Engineer: The target is the N-terminal domain of a bacterial BP74 protein: MHRPNAPAFFAMTDTDGQPRFIIRIDRVETIEHARNILAGTEKQRIHVRGTIVKRPADYNPGWRYHLHPDSIEFFELSMEVCDAAIQYVEDHLEEVGGSTLPGCYWCPWSSRLVAEVTDEIET

The starting design is an antibody Fv: VH: QVQLVQSGAEVKKPGSSVKVSCKASGGIFSIYGLSWVRQAPGQGLEWMGGISIELDLTNYAQKFQGRVTITADESSAYMELSSLRSEDTAVYYCATGDPDIDDPVLAYWGQGTLVTVSS VL: DIQMTQSPSTLSASVGDRVTITCRASQNVSSYFAWYQQKPGKAPNLLIYKVSTLYTGVPSRFSGSGSGTEFTLTISSLQPDDLATYYCQQRVALTTFGQGTKVEVK

Computed backbone of the complex, before any changes:
Amino acid sequence: MHRPNAPAFFAMTDTDGQPRFIIRIDRVETIEHARNILAGTEKQRIHVRGTIVKRPADYNPGWRYHLHPDSIEFFELSMEVCDAAIQYVEDHLEEVGGSTLPGCYWCPWSSRLVAEVTDEIET
Amino acid sequence: QVQLVQSGAEVKKPGSSVKVSCKASGGIFSIYGLSWVRQAPGQGLEWMGGISIELDLTNYAQKFQGRVTITADESSAYMELSSLRSEDTAVYYCATGDPDIDDPVLAYWGQGTLVTVSS
Amino acid sequence: DIQMTQSPSTLSASVGDRVTITCRASQNVSSYFAWYQQKPGKAPNLLIYKVSTLYTGVPSRFSGSGSGTEFTLTISSLQPDDLATYYCQQRVALTTFGQGTKVEVK
């Protein structure tokens, strides 16, 4: 079976709907997992992780960075090893990959998916 | 129900290394990580670093970068501090989160391990 | 690094007094903020997380408030069991603790 990746786009935030940060997911299994999170049927592996790309993406306006789509996974718990607030990363982006978030690896534990925005992005 | 049991007190010479162990019980170690926090006599708490078991990832406070190594196996975590100095005399704690709360704060703590560095 | 500064360093109060401890962050830590209690000779205990949420089993006389860079722990009516040192913690980027506030009961 040939099923091309159907890119899907999701909004995440680390407070009550602010800030709003858009991620792109290409892998069908990961897209399905994200949709299960939003439906409430997945309650354990709900936190986003991935590798920071230190340049803007068109689908993620207002931010100087984005998550590499191929690096996106979900996790249940990660202690203070790669956690940083979305705004903190923005404010310290020049330091990311050095002493701040070595390897550009980021696991914003406080972040939550809040919506799928695929239709909004494709307009 | 999570319990963290640490290895016993140690007396070390300057320039040597120490390895403190922390054994987790309660069957949730593979999902969580551990943090290591030390406290010198009469002083405050100082985070040293941590490990995420699920992500197989470690990170360290800048002060300890290059001297501390945190590792884990199936039920235990280990903190090794090298090039010991008298200033490293402290109680060393391991600590972890509570899966029932929506915040990775340090809810469960080991009993502490006194490491004394003296010549 | 984010610096966390507590005040006062030590306070002494009578049973029944209202006690207030403050913690100032060197930069905005949003709601990534917690309080811990450490009784003499014991490991720390989590008291409050997300600024104001009491951890399970913590007495209701404890409360937390604040936002951004200024945070407060309040004990509405001090009890003898509250003799301890109290630490604030940020976790907006890794984590750091405040230097502690020792509470003594007169």
């Amino acid at each position: 079976m040939h099923r091309p990746n159907a890119p899907a786009f999701f909004a995440m935030t680390d407070t009550d709907g602010q800030p709003r940060f858009i991620i792109r997911i290409d892998r069908v299994e990961t897209i399905e997992h994200a949709r299960n999170i939003l439906a409430g049927t997945e309650k354990q592996r709900i936190h986003v992780r991935g590798t920071i790309v230190k340049r803007p993406a068109d689908y993620n306006p207002g931010w100087r960075y984005h998550l590499h789509p191929d690096s996106i996974e979900f996790f249940e718990l990660s202690m203070e090893v790669c956690d940083a607030a979305i705004q903190y990363v923005e404010d310290h982006l020049e330091e990311v990959g050095g002493s701040t978030l070595p390897g550009c690896y980021w696991c914003p534990w406080s972040s939550r998916l809040v919506a799928e925005v695929t239709d909004e992005i494709e307009t | 129900q999570v319990q963290l049991v640490q290895s016993g007190a140690e007396v070390k010479k300057p320039g040597s290394s120490v390895k403190v162990s922390c054994k987790a019980s309660g069957g949730i170690f593979s999902i969580y990580g551990l943090s290591w926090v030390r406290q010198a006599p009469g002083q405050g708490l100082e985070w040293m670093g941590g490990i995420s078991i699920e992500l197989d990832l470690t990170n360290y406070a800048q002060k300890f970068q290059g001297r501390v190594t945190i590792t884990a196996d199936e039920s235990s975590a280990y903190m090794e501090l090298s090039s010991l100095r008298s200033e490293d005399t402290a109680v060393y704690y391991c600590a972890t989160g509570d899966p029932d709360i929506d915040d990775p704060v340090l809810a469960y703590w080991g009993q502490g391990t006194l490491v004394t560095v003296s010549s | 690094d984010i610096q966390m500064t507590q005040s006062p360093s030590t306070l002494s109060a009578s049973v029944g007094d209202r006690v207030t401890i403050t913690c100032r962050a060197s930069q905005n830590v949003s709601s990534y903020f917690a309080w811990y209690q450490q009784k003499p000779g014991k490991a720390p205990n989590l008291l409050i997380y997300k600024v104001s949420t009491l951890y399970t089993g913590v007495p209701s006389r404890f409360s937390g408030s604040g936002s951004g860079t200024e945070f407060t722990l309040t004990i509405s009516s001090l009890q003898p069991d509250d003799l301890a040192t109290y630490y604030c913690q940020q976790r907006v980027a890794l984590t750091t603790f405040g230097q502690g506030t020792k509470v003594e009961v007169k």

How does it sit?

Analyst: All structures and outcomes here are computed predictions, not measurements. H: and L: mark the heavy and light chains, unprefixed residues are the target's, and numbering runs sequentially along each chain.

The Fv covers the target loop from E76 to A85. CDR-H1 rests on E76 and L77, CDR-H2 reaches R49, V81 and Y105, and CDR-H3 meets W109 and R112. The light chain lies against A85 and Y88, with L:R91 forming salt bridges to E80 and D83.

Engineer: Would H:I31L/H:S52A be predicted to hold the target more firmly?

Analyst: No, about as firmly as before. In CDR-H1, leucine keeps the contact with L77 but loses E76. In CDR-H2, alanine packs against M79 and V81, where serine only skimmed the loop. H:E54 meanwhile loses its hydrogen bonds to the target backbone, so gains and losses may cancel. The starting design remains the running best.

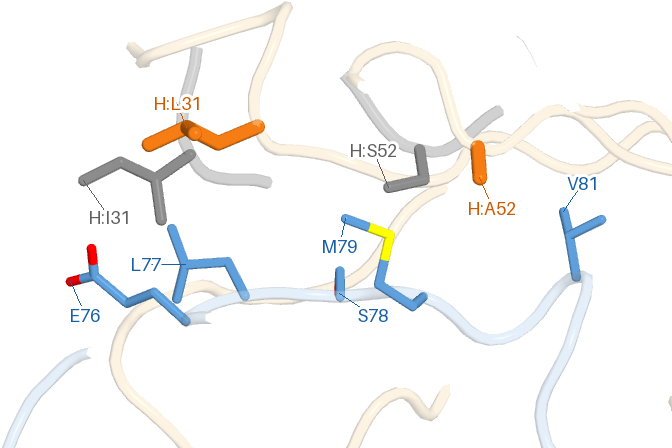
H:S52A and H:I31L beside E76, L77, M79 and V81, with old side chains gray, new ones orange and target residues blue. Here and below, any dashes link polar atoms that lie close in one sampled model; some don't hold up in repeat predictions, and the text doesn't count them.

Engineer: After L:Y32R/L:R91K/L:V92W, is modelled binding more or less avid?

Analyst: Apparently neither, so the mutations are dropped. Lysine in CDR-L3 loses the salt bridges of L:R91 and merely rests against E80. Arginine in CDR-L1, however, bridges D14 and D83, where tyrosine hydrogen-bonded to D14, and may compensate. Tryptophan keeps the backbone hydrogen bond to A85 and extends to Q87.

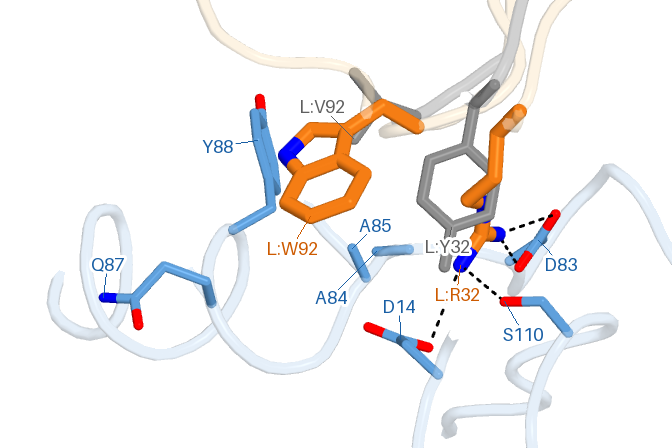
L:Y32R and L:V92W near D14, D83, A85, Q87 and Y88.

Engineer: Is predicted binding impaired by H:D103Q/L:S30P?

Analyst: No, it's preserved. Position H:103 in CDR-H3 only grazes W109 with either side chain, and proline in CDR-L1 just brushes D16 where serine had no stable contact. Both seem too peripheral to matter much, and neither is kept.

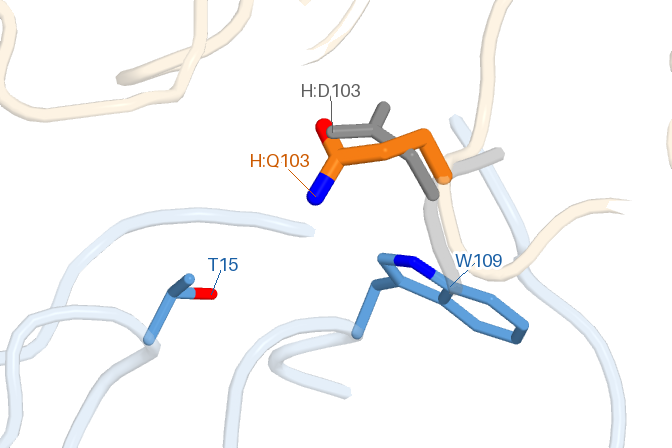
H:D103Q with T15 and W109.

Engineer: What is the expected affinity change for H:G50R/H:N59D?

Analyst: A large decrease, and the variant is discarded. These CDR-H2 positions face V81: the glycine lies close by, and the asparagine hydrogen-bonds to its backbone. The variant cannot be placed reliably, so its contacts are unknown. Arginine may be too bulky, or aspartate may suffer from lacking asparagine's hydrogen-bond donor.

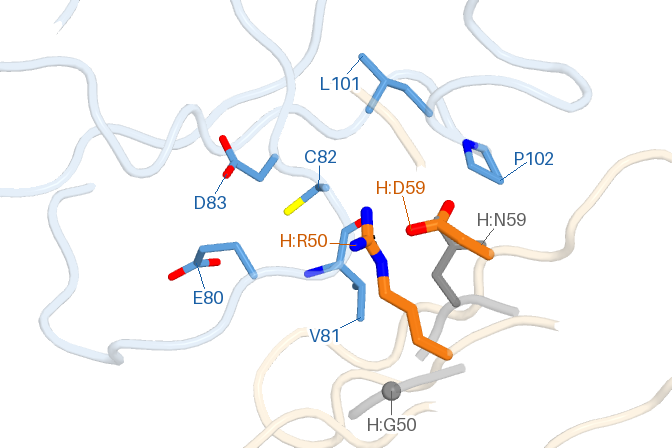
H:N59D and H:G50R around E80, V81, D83 and P102.

Engineer: In which direction does H:L106R/L:S30Y/L:V92I push predicted binding?

Analyst: Upward, making this the running best. In CDR-H3, a leucine that hardly reached M79 becomes an arginine paired with E80. Isoleucine at L:92 keeps valine's contacts and adds packing against A85, while tyrosine at L:30 lightly touches D16 and Q87. The salt bridge and snugger fit are plausible causes, though their shares are unknown.

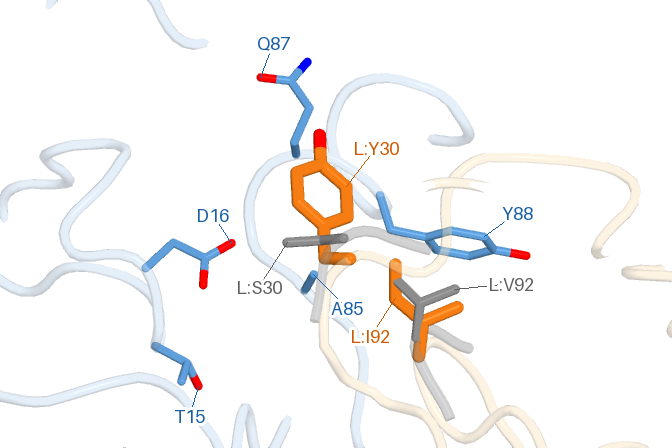
L:V92I and L:S30Y beside D16, A85, Q87 and Y88.

Engineer: Is H:P104R/L:T95H modelled as a stronger binder than the running best, or a weaker one?

Analyst: A much weaker one, so it is set aside. Arginine in CDR-H3 retains proline's contact with W109 and bonds to D83 and S110, but L:R91 loses its own bridge to D83. Histidine in CDR-L3 sits against E80 as threonine did, while framework H:W47 loses that contact. The new residues may displace existing partners, and removing proline may loosen the loop.

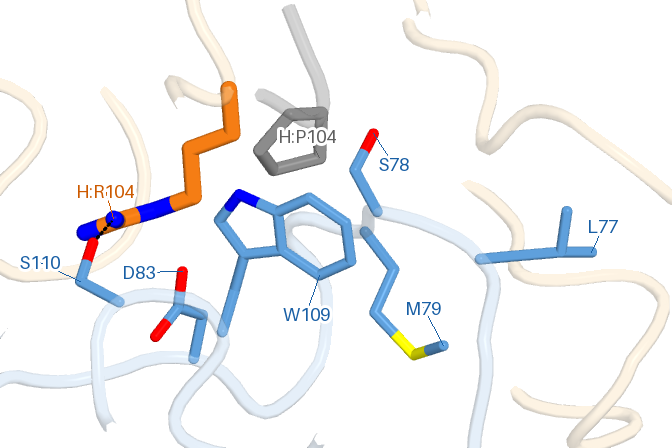
H:P104R near D83, W109 and S110.

Engineer: Would L:R91H/L:T95R give a firmer predicted hold?

Analyst: No, a less firm one, and the running best stands. Histidine scarcely reaches D83, so that salt bridge disappears. Arginine at L:95 adds one to E80, but H:W47 again loses its packing there. E80 already has H:R106, so another cation may be poor compensation for leaving D83 unpaired.

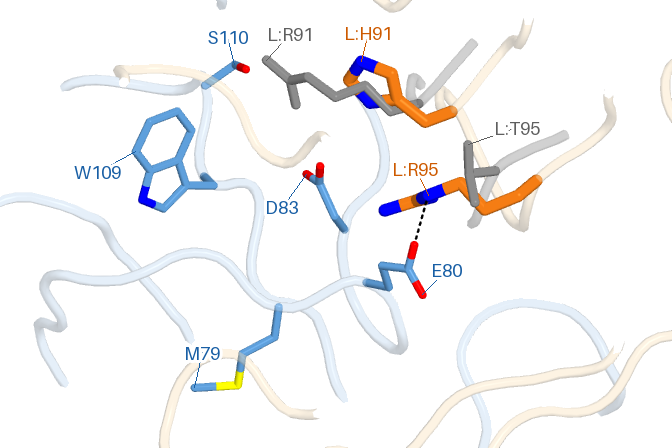
L:T95R and L:R91H with E80, D83 and S110.

Engineer: Does the model have H:S35P/H:G97K binding more or less avidly?

Analyst: More avidly, it seems, and both mutations carry forward. Proline in CDR-H1 trades serine's hydrogen bond to E80 for packing against M79 and E80. In CDR-H3, glycine was barely in reach of M79, whereas lysine lies along both L77 and M79. Its hydrocarbon stem and the proline ring probably give these greasy residues better cover.

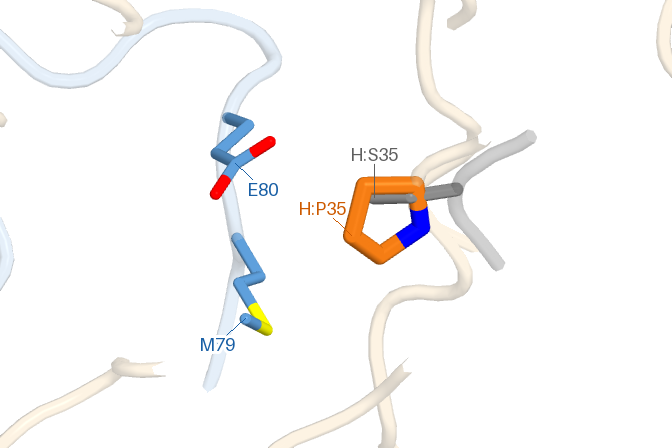
H:S35P next to M79 and E80.

Engineer: Does H:Y32F/H:P35K impair computed binding?

Analyst: Yes, severely, so neither stays. In CDR-H1, phenylalanine loses tyrosine's contact with L77. Lysine forms a salt bridge to E80 but gives up M79, the pose shifts, and H:W47 loses its hold on E80. Position H:35 accommodates serine and proline, so a long side chain may crowd it.

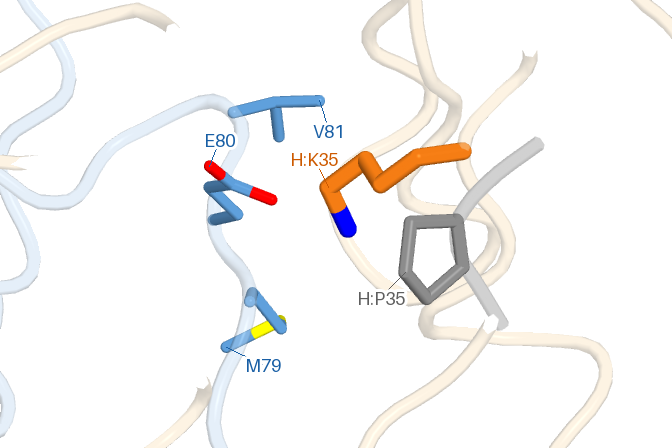
H:P35K facing M79, E80 and V81.

Engineer: What affinity change is expected from H:S52G/H:D102E?

Analyst: A steep decrease, leaving the running best in place. Glycine loses serine's packing against S78 and V81. Glutamate in CDR-H3 keeps the bridge to R112 and adds a backbone hydrogen bond to W109, yet H:P35 and H:W47 lose packing on the central loop. Glycine may leave a gap or loosen CDR-H2, but the contacts don't fully explain so large a drop.

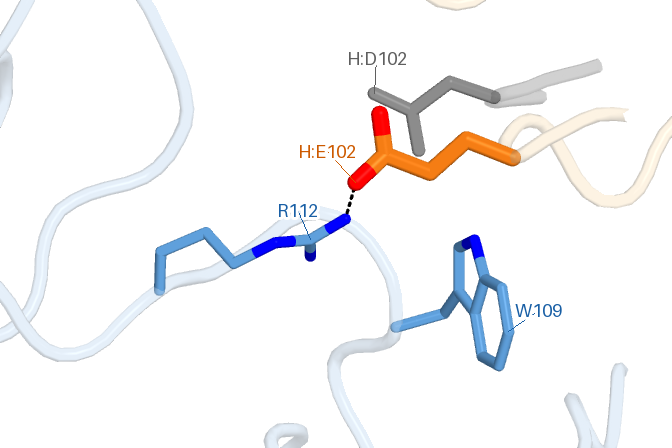
H:D102E with W109 and R112.

Engineer: Which way does H:E54V/H:K97V/H:R106I move predicted binding?

Analyst: Sharply downward, and it goes no further. Valine at H:54 in CDR-H2 cannot make glutamate's hydrogen bonds to the backbone of E76 and L77. Valine at H:97 falls short of packing on L77 and M79, and isoleucine cannot form the salt bridge to E80. These branched hydrophobic residues seem to lack the necessary reach and polarity.

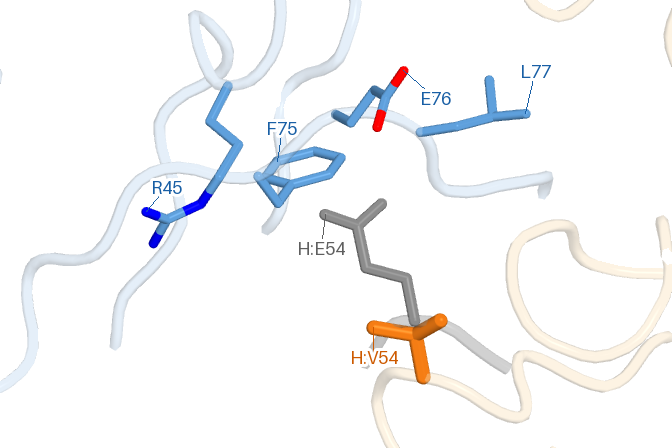
H:E54V near R45, F75, E76 and L77.

Engineer: Is H:I31T/H:S52D predicted to be stronger or weaker than the running best?

Analyst: Stronger, and it becomes the running best. Aspartate hydrogen-bonds to S78, where serine only packed, and stays against V81. Threonine gives up isoleucine's contact with E76, which H:Y32 now takes over with a hydrogen bond. H:E54 leaves E76 and pairs with R45. The benefit may come from this wider polar rearrangement.

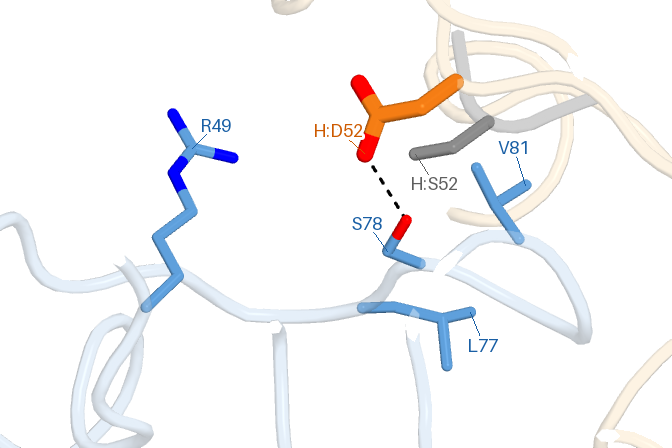
H:S52D among R49, L77, S78 and V81.

Engineer: With H:I51F/H:L55R, would the modelled grip be firmer?

Analyst: No, about the same, and neither CDR-H2 mutation is adopted. Phenylalanine, like isoleucine, only skims the target. Leucine packed against R49 and Y105; arginine adds a hydrogen bond to Y105 but brings its positive charge near R49. That repulsion, and H:Y32 leaving E76 and L77, may offset the gain.

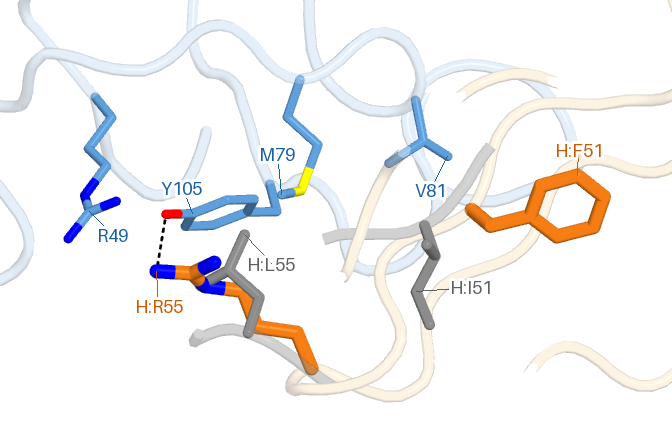
H:L55R and H:I51F near R49, M79, V81 and Y105, with the old binder overlaid on the new pose.

Engineer: After H:E54D/L:I92V, is predicted binding more or less avid?

Analyst: Less avid, it seems, so the running best holds. Aspartate keeps the charge but loses glutamate's bridges to R45 and R49. Valine keeps the backbone bond to A85 but loses packing on A85 and Y88. Each is a carbon shorter, which suggests that reach matters at one or both sites.

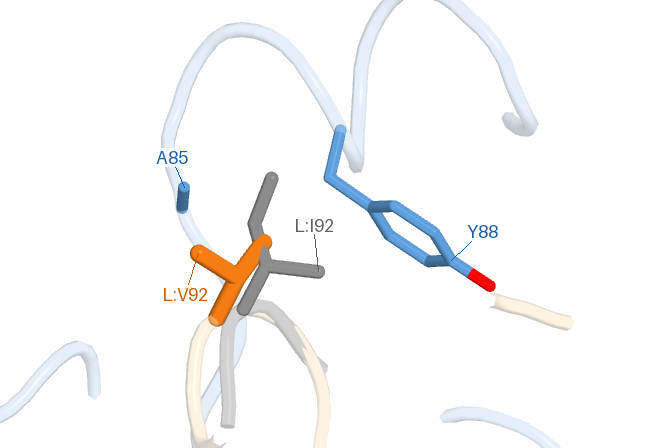
L:I92V beside A85 and Y88.

Engineer: Is binding expected to be impaired by H:N59M/L:Y32L?

Analyst: Yes, badly, and both are rejected. Methionine packs against V81 and P102 but cannot replace asparagine's hydrogen bond to the V81 backbone. Leucine loses tyrosine's packing on A85 and hardly meets S110. Since arginine kept those contacts in a variant that held level, L:32 may need reach more than a ring.

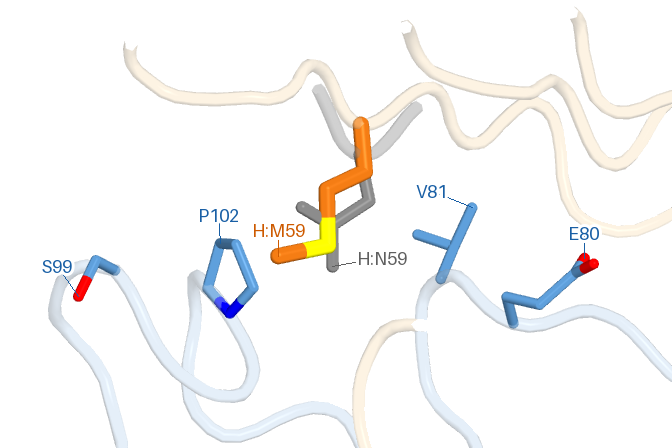
H:N59M with E80, V81, S99 and P102.

Engineer: What is the expected affinity change for H:Y32S/L:Y32S/L:A93L?

Analyst: A large decrease. Serine at H:32 loses E76 and L77, and serine at L:32 loses A85 and nearly all contact with S110. Leucine in CDR-L3 keeps A84 and Y88 and adds L101, but the pose shifts. Losing the tyrosines probably removes support from both flanks, though the leucine could also contribute. These mutations are left out.

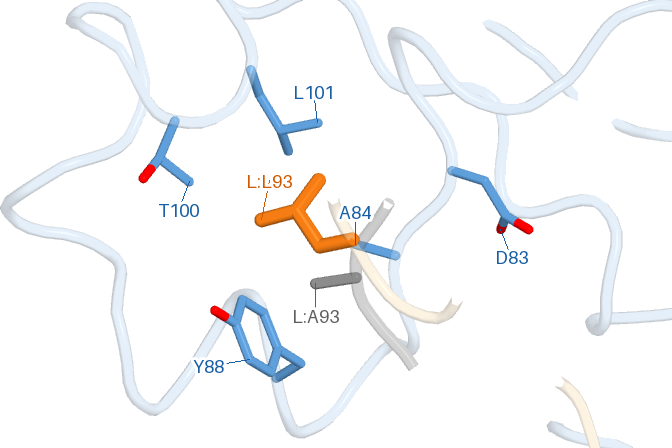
L:A93L near A84, Y88 and L101.

Engineer: Which design is best overall?

Analyst: The one carrying H:I31T/H:S35P/H:S52D/H:G97K/H:L106R/L:S30Y/L:V92I. It is predicted to bind far better than the start, with a confidently modelled interface.

Its sequence is: VH: QVQLVQSGAEVKKPGSSVKVSCKASGGIFSTYGLPWVRQAPGQGLEWMGGIDIELDLTNYAQKFQGRVTITADESSAYMELSSLRSEDTAVYYCATKDPDIDDPVRAYWGQGTLVTVSS VL: DIQMTQSPSTLSASVGDRVTITCRASQNVYSYFAWYQQKPGKAPNLLIYKVSTLYTGVPSRFSGSGSGTEFTLTISSLQPDDLATYYCQQRIALTTFGQGTKVEVK

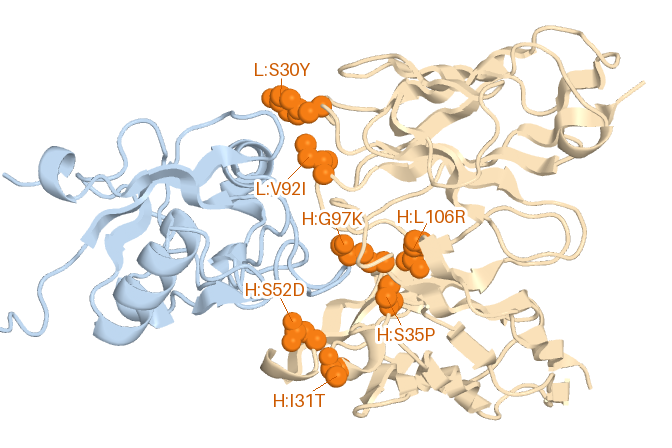
The final complex, with the target pale blue, the binder pale orange and side chains that differ from the start as orange spheres.

Engineer: What does this target want from a binder?

Analyst: The predictions favor close cover of the E76 to A85 loop, though every variant combines mutations, so individual roles are inferred. They favor arginines at H:106 and L:91 for E80 and D83, and acids at H:54 and H:102 for the target's arginines, with glutamate's length at H:54. Packing comes from compact proline at H:35, long lysine at H:97, proline at H:104, isoleucine at L:92 and tyrosine at position 32 of both chains. Aspartate at H:52 and asparagine at H:59 supply hydrogen bonds to S78 and the V81 backbone.

They disfavor shortening these side chains, replacing polar anchors with hydrophobic ones, and crowding H:35, H:50 or L:95. A new salt bridge to E80 or D83 looks worthwhile only when the existing contacts around it survive.